The target was small ribosomal subunit protein uS10c.

Target sequence: MENEKTNKIRIKLKAYNPTLLKTSCENILNTTRRTETKTVGPISIPTKRKIYCVLRSPHVDKDSREHFEIRIHTKIIDLHQPSTQTIDALMKLNIPAGVDVEVKL

Starting minibinder sequence: SRAHYEYIERVLDRAAGAGLSAQQYALVLIALTAWVQAPSERMRRGLLQVLRRALARFRLPEDPARAFERYIREGERQ

All structures and binding outcomes described here were predicted computationally, and none was measured in an experiment.

## Step 1: Leu29Lys

The swap Leu29Lys replaced a leucine in binder helix 2 that rested against target Val103. The variant was predicted to bind more tightly and became the current lead. Lys29 kept that contact, added a hydrogen bond to the Val103 backbone and reached target Leu105. Lysine probably suited the site because its hydrocarbon stem can pack while its amine binds a backbone carbonyl.

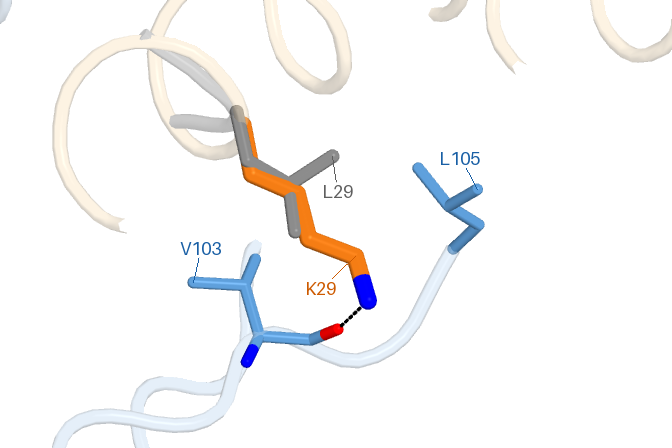
Leu29Lys beside target Val103 and Leu105, with the old side chain gray, the new one orange and target residues blue. In every panel, a dashed line is a polar contact in that particular model; the text goes by what most predictions agree on, which may be fewer bonds.

## Step 2: Gly46Val and Leu51Phe

Gly46Val and Leu51Phe enlarged two helix 3 residues that only grazed target Thr84 and Met91, respectively. The pair was expected to hurt badly. No reliable bound arrangement emerged. The added bulk may have crowded the target helix, although neither swap was tested alone.

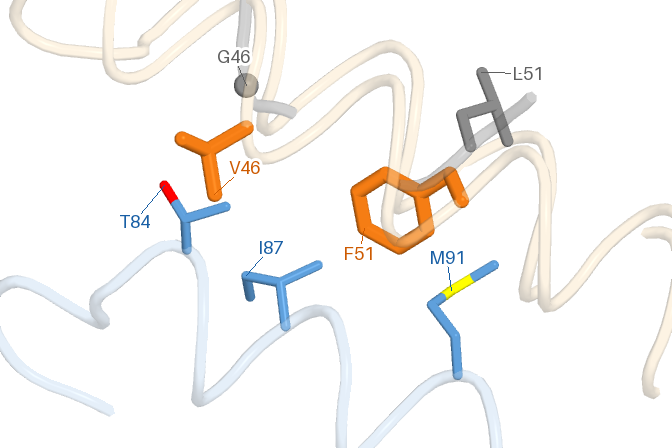
Gly46Val and Leu51Phe overlaid on the current lead's pose, near target Thr84, Ile87 and Met91.

## Step 3: Ile30Glu and Ala31Glu

In helix 2, Ile30Glu and Ala31Glu changed residues that lay against target Val103 and Met91, respectively. This variant underperformed severely in silico and could not be placed on the target with confidence. Burying two carboxylates against a hydrophobic surface was the likely cost.

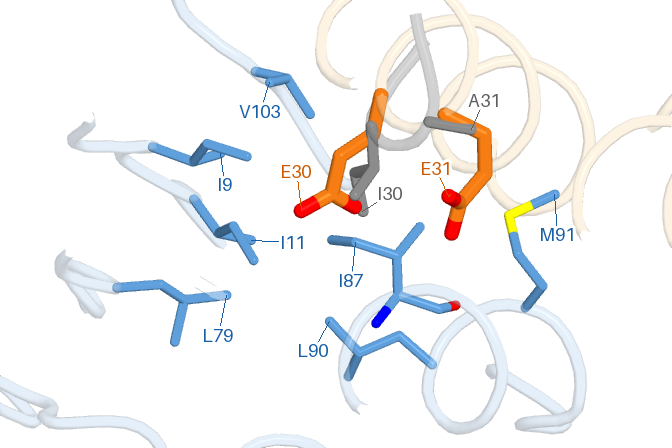
Ile30Glu and Ala31Glu superimposed on the current lead's pose, with target Ile11, Ile87, Met91 and Val103.

## Step 4: Gln23Tyr and Met43Ser

Gln23Tyr in helix 2 was paired with Met43Ser in helix 3. The glutamine had touched target Ile95 and Pro96 and hydrogen-bonded to the backbone of Pro96, Ala97 and Val99, while the methionine had met target Ser83. The result was expected to be a much weaker binder. No dependable complex was obtained, and the loss of either set of contacts could have been responsible.

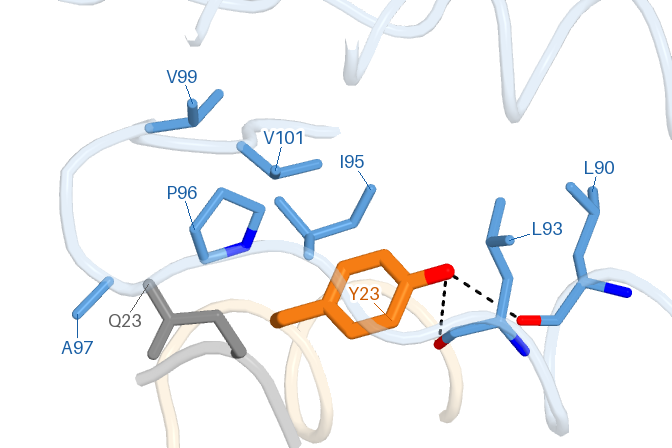
Gln23Tyr near target Ile95, Pro96, Ala97 and Val99.

## Step 5: Gln23Tyr

Gln23Tyr was next made alone, removing the same amide from its contacts along target Ile95 to Val99. It was predicted to be strongly deleterious, and the binding mode was again uncertain. This swap was therefore enough to account for step 4. A rigid aromatic ring probably could not reproduce the hydrogen bonds that glutamine made to the target backbone.

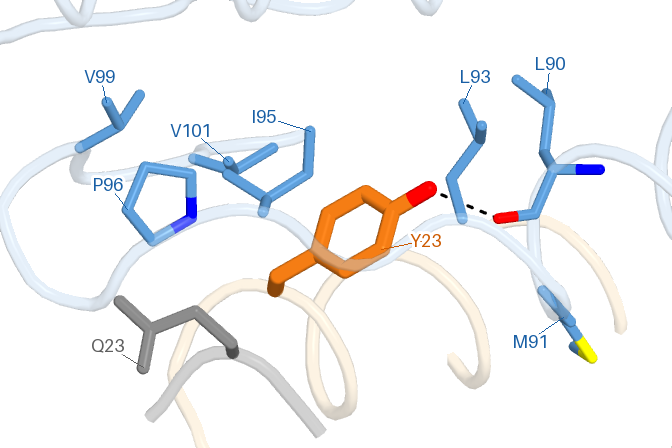
Gln23Tyr among target Ile95, Pro96, Val99 and Val101.

## Step 6: Gly46Asn and Val50Arg

Gly46Asn and Val50Arg altered helix 3, where the glycine skimmed target Thr84 and the valine sat against target Ile87 and Asp88. The variant was predicted to bind far more weakly and had no well-defined placement. Arginine could in principle pair with Asp88, but the larger side chains may not have fitted between the helices.

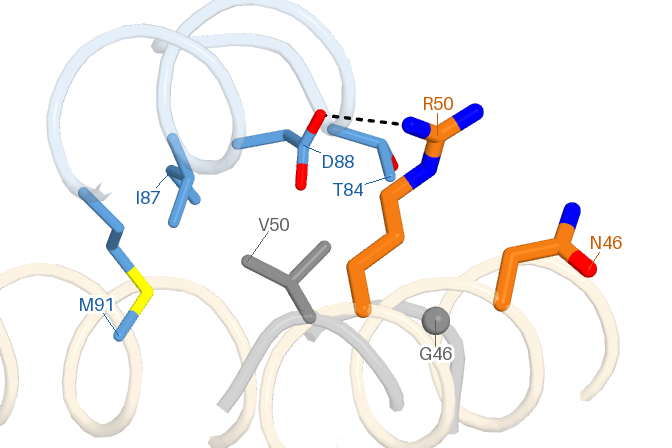
Gly46Asn and Val50Arg facing target Thr84, Ile87 and Asp88.

## Step 7: Ile8Ala and Leu27Lys

Ile8Ala shortened a helix 1 residue touching target Leu105, and Leu27Lys replaced a helix 2 residue touching target Met91. The combination outperformed the current lead in silico, and both swaps were carried forward.

Ala8 still met Leu105, while Lys27 retained Met91 and hydrogen-bonded to the backbone of target Met91 and Leu93. Binder Ile30 also gained contact with Met91, and binder Gln23 exchanged its interactions with target Pro96 and Ala97 for a bond to the Ile95 backbone. The lysine's bonds were a plausible source of the gain, though its effect was not isolated.

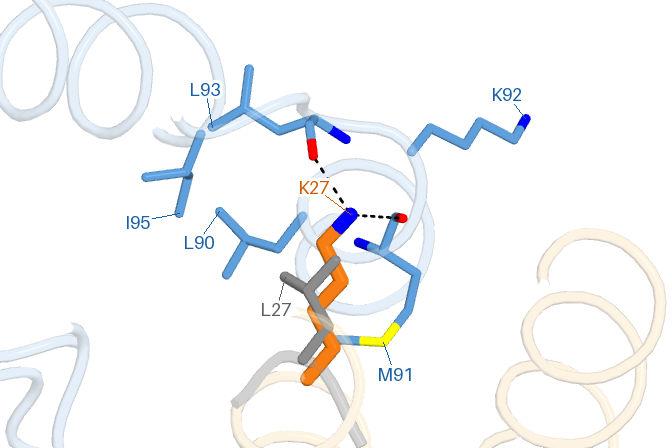
Leu27Lys beside target Met91, Lys92 and Leu93.

## Step 8: Lys29Trp and Ile30Ser

Lys29Trp replaced the lysine bonded to the backbone of target Val103, and Ile30Ser shrank its helix 2 neighbor, which contacted target Met91 and Val103. Together they were expected to hurt greatly. No credible complex was predicted, perhaps because a hydrogen bond and a hydrophobic anchor were removed at once.

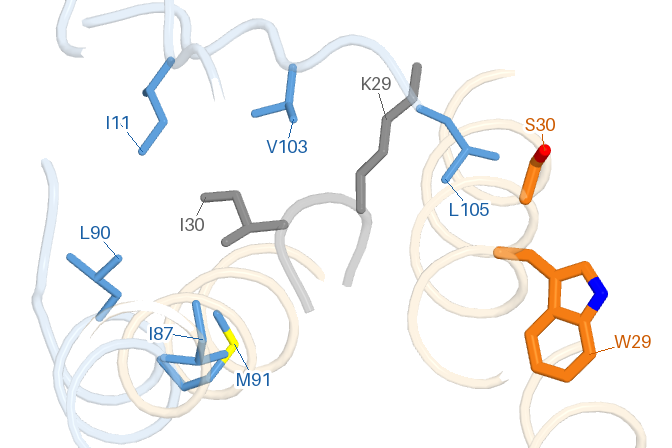
Lys29Trp and Ile30Ser mapped onto the current lead's pose, near target Met91, Val103 and Leu105.

## Step 9: Ile30Arg

Ile30Arg changed only the isoleucine that bridged target Met91 and Val103. The variant was expected to be a far weaker binder, and its position on the target was unresolved. Together with the glutamate and serine variants, this suggested that binder position 30 needed a nonpolar side chain.

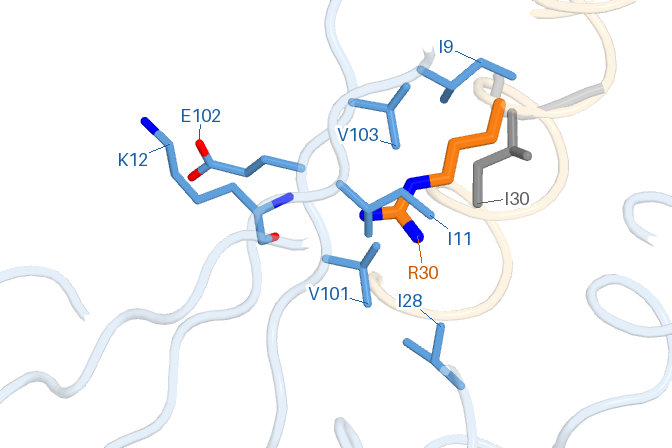
Ile30Arg overlaid on the current lead's pose, with target Ile9, Ile11, Val101 and Val103.

## Step 10: Val36Ile and Val50Glu

Val36Ile extended a helix 2 residue in marginal contact with target Leu105, and Val50Glu replaced the helix 3 valine lying on target Ile87 and Asp88. The pair was predicted to be highly deleterious and gave no trustworthy bound structure. Repulsion between the glutamate and Asp88 may have contributed, but a cost from Val36Ile could not be excluded.

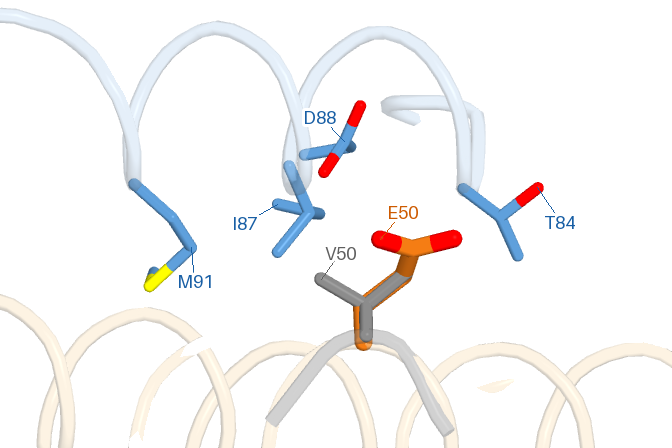
Val50Glu opposite target Ile87 and Asp88.

## Step 11: Ala22Arg and Arg57Ser

Ala22Arg changed a helix 2 residue with no consistent target contact. Arg57Ser removed a helix 3 arginine that formed a salt bridge with target Asp88 and leaned on target Lys92. These swaps were expected to help, and the variant became the current lead.

Arg22 formed a salt bridge with target Asp100, whereas Ser57 made no lasting contact. The new ion pair may have outweighed the old one because binder Arg53 also engaged Asp88, but the two swaps were not separated.

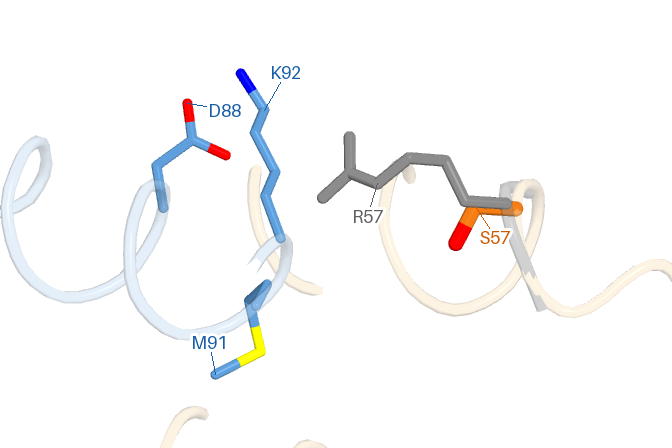
Arg57Ser near target Asp88, Met91 and Lys92.

## Step 12: Glu9Arg and Ala31Ile

Glu9Arg reversed a helix 1 charge resting on target Leu105, and Ala31Ile enlarged a helix 2 residue that brushed target Ile87 and Met91. The combination was predicted to be neutral and was not kept. Binder Ile31 settled against Met91 and Ile30 reached Ile87, but Arg9 only grazed Leu105, and binder Val50 and Ala54 lost Ile87 and Met91, respectively. Packing appeared to have been redistributed without net gain.

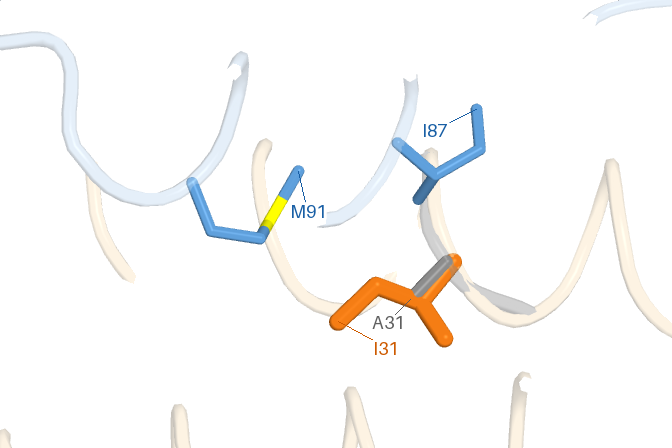
Ala31Ile beside target Ile87 and Met91.

## Step 13: Ala34Ile and Leu47Gln

Ala34Ile in helix 2 and Leu47Gln in helix 3 changed two residues touching target Ile87, with the leucine also covering target Thr84. The variant underperformed by a wide margin in silico, with no convincing docked arrangement. Crowding at position 34, polarity at position 47 or both could have spoiled the fit around Ile87.

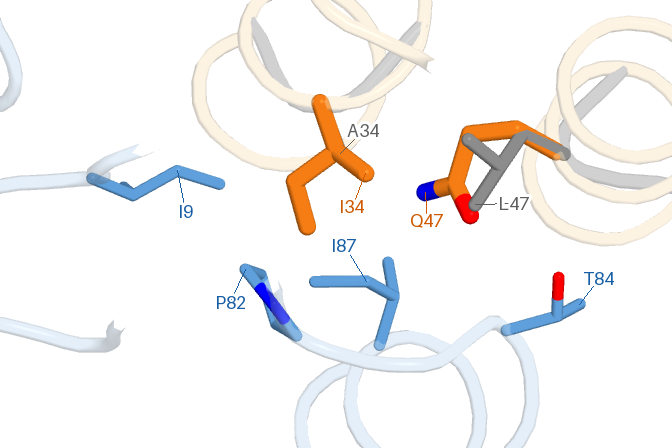
Ala34Ile and Leu47Gln superimposed on the current lead's pose, near target Thr84 and Ile87.

## Step 14: Arg22Lys and Val50Glu

Arg22Lys replaced the arginine paired with target Asp100, and Val50Glu again replaced the valine against target Ile87 and Asp88. This design was predicted to bind more weakly. Lys22 scarcely reached Asp100, while Glu50 lost Ile87 and placed its negative charge beside Asp88. Both probably contributed, although the penalty was smaller than in step 10, where the parent design and accompanying swap differed.

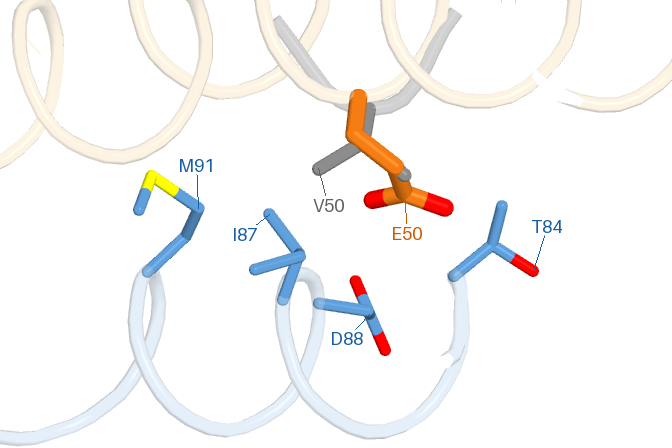
Val50Glu alongside target Thr84, Ile87, Asp88 and Met91.

## Step 15: Arg14Tyr and Gln37Pro

Arg14Tyr altered a helix 1 residue without a regular target partner. Gln37Pro replaced a helix 2 glutamine that touched target Asn7 and hydrogen-bonded to the backbone of target Lys8. Predicted binding was essentially unchanged, so the current lead stood. Tyr14 remained unengaged, and Pro37 kept Asn7 without the hydrogen bond, suggesting that this bond mattered little.

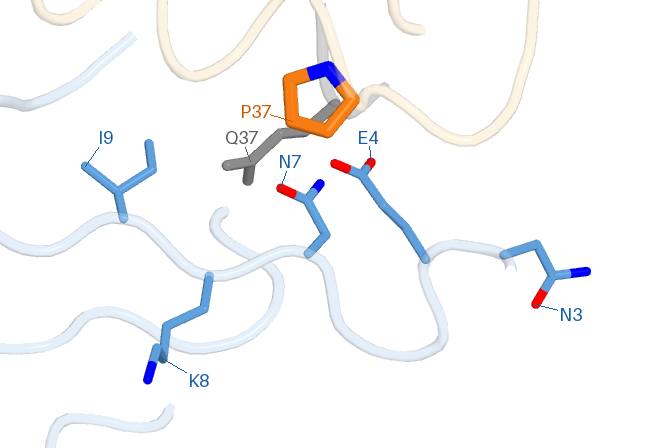
Gln37Pro near target Asn7 and Lys8.

## Step 16: Glu9Arg and Thr33Val

Glu9Arg, at the helix 1 contact with target Leu105, was combined with Thr33Val, at a helix 2 site touching target Ile9, Val103 and Leu105. The variant performed about as well as the current lead in silico and was not adopted. Arg9 again barely met Leu105, while Val33 preserved the threonine's contacts, probably because the two side chains have similar shapes.

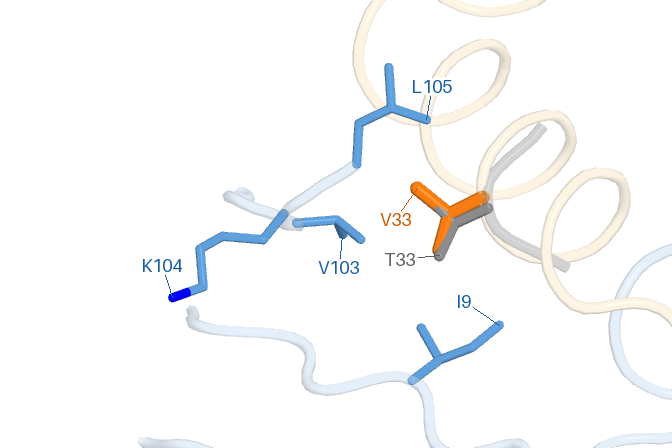
Thr33Val against target Ile9, Val103 and Leu105.

## Step 17: Lys27Ile and Ala54Ser

Lys27Ile in helix 2 and Ala54Ser in helix 3 changed two residues contacting target Met91. The lysine had also bonded to the backbone of target Met91 and Leu93. A much weaker binder was expected from this pair.

Ile27 still touched Met91 but made neither hydrogen bond, and Ser54 barely reached it. Binder Gln23 lost its bond to target Ile95, and binder Ile30 and Val50 lost target Met91 and Ile87, respectively. As in step 7, the lysine's amine seemed important, although the serine may have shared responsibility.

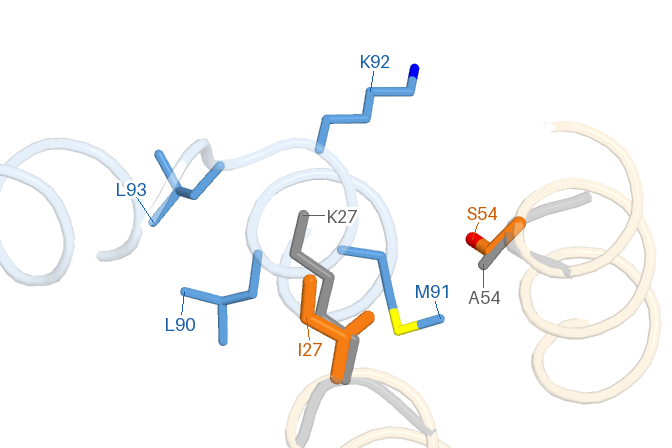
Lys27Ile and Ala54Ser around target Met91 and Leu93.

## Step 18: Leu47Tyr

Leu47Tyr introduced an aromatic ring where helix 3 met target Thr84 and Ile87. The swap was predicted to be neutral and was not retained. Tyr47 held both contacts and hydrogen-bonded to the backbone of target Pro82. Binder Ile30 gained target Ile87, while binder Thr33 lost target Leu105. The site apparently had room for a ring, but the extra bond brought no net benefit.

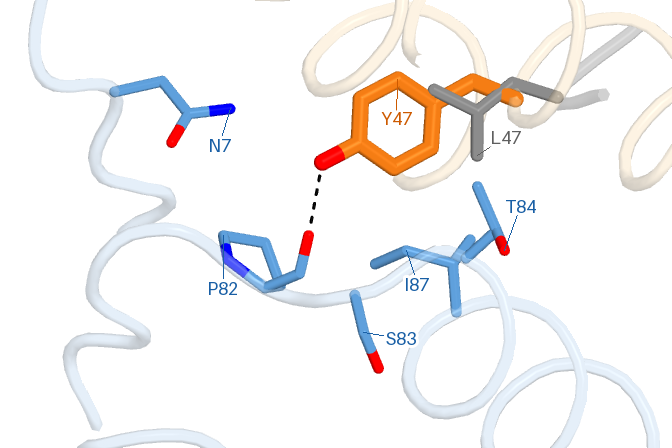
Leu47Tyr beside target Pro82, Thr84 and Ile87.

## Step 19: Val36Lys

Val36Lys placed a charge at a helix 2 position that only skimmed target Leu105. The variant was predicted to bind much more weakly. Lys36 found no stable partner, binder Ala8 and Glu9 lost Leu105, and binder Lys29 lost its bond to target Val103. The valine's own slight contact did not explain so large an effect, so it may have helped position helices 1 and 2 around the target's terminal residues.

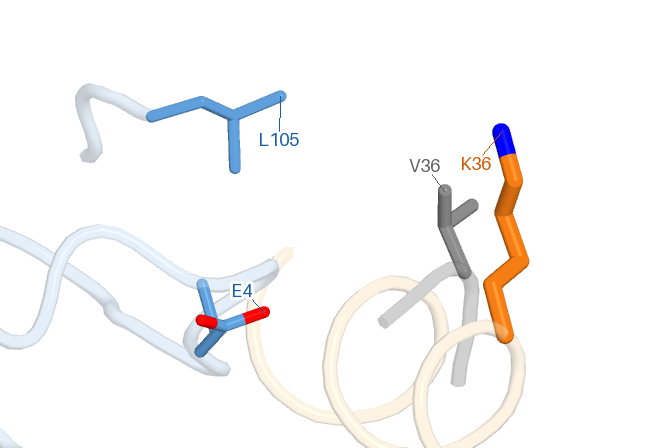
Val36Lys near target Glu4 and Leu105.

## Final design and target preferences

The best design overall came from step 11 and carried Ile8Ala, Ala22Arg, Leu27Lys, Leu29Lys and Arg57Ser. It far outperformed the starting design in silico, and its interface was predicted with confidence.

Final sequence: SRAHYEYAERVLDRAAGAGLSRQQYAKVKIALTAWVQAPSERMRRGLLQVLRRALASFRLPEDPARAFERYIREGERQ

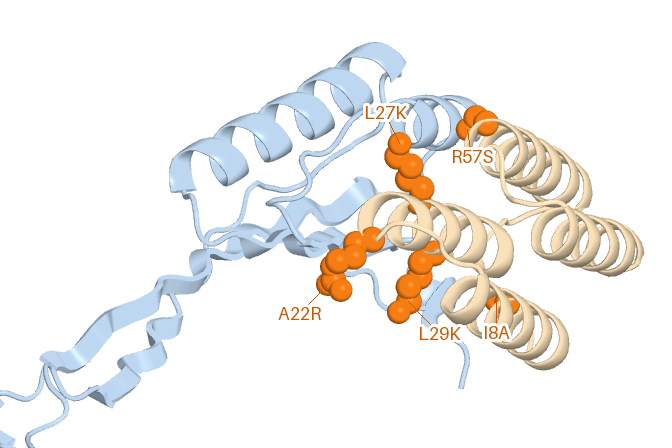
The final complex, with the target pale blue, the binder pale orange and side chains that differ from the start as orange spheres.

The predictions favored a hydrophobic center bordered by side chains that hydrogen-bond to the target backbone. In binder helix 2, nonpolar Ile30 covered target Met91 and Val103, while Gln23, Lys27 and Lys29 bonded to the backbone at target Ile95, at Met91 and Leu93, and at Val103, respectively. Arginine at binder position 22, opposite target Asp100, also appeared favorable. Single swaps supported the preferences at positions 23, 29 and 30, whereas those at 22 and 27 rested on paired swaps.

Against the target helix, the predictions favored leucine or tyrosine at binder position 47 and, on evidence from paired swaps, keeping the compact Ala34, Gly46, Val50 and Ala54. Binder positions 9, 14, 31, 33 and 37 each tolerated a substitution without predicted gain. The clearest things to avoid were tyrosine at 23, arginine at 30 and lysine at 36. Variants with other polar residues at 30, a charge of either sign at 50 or added bulk at 46 were also predicted to bind more weakly.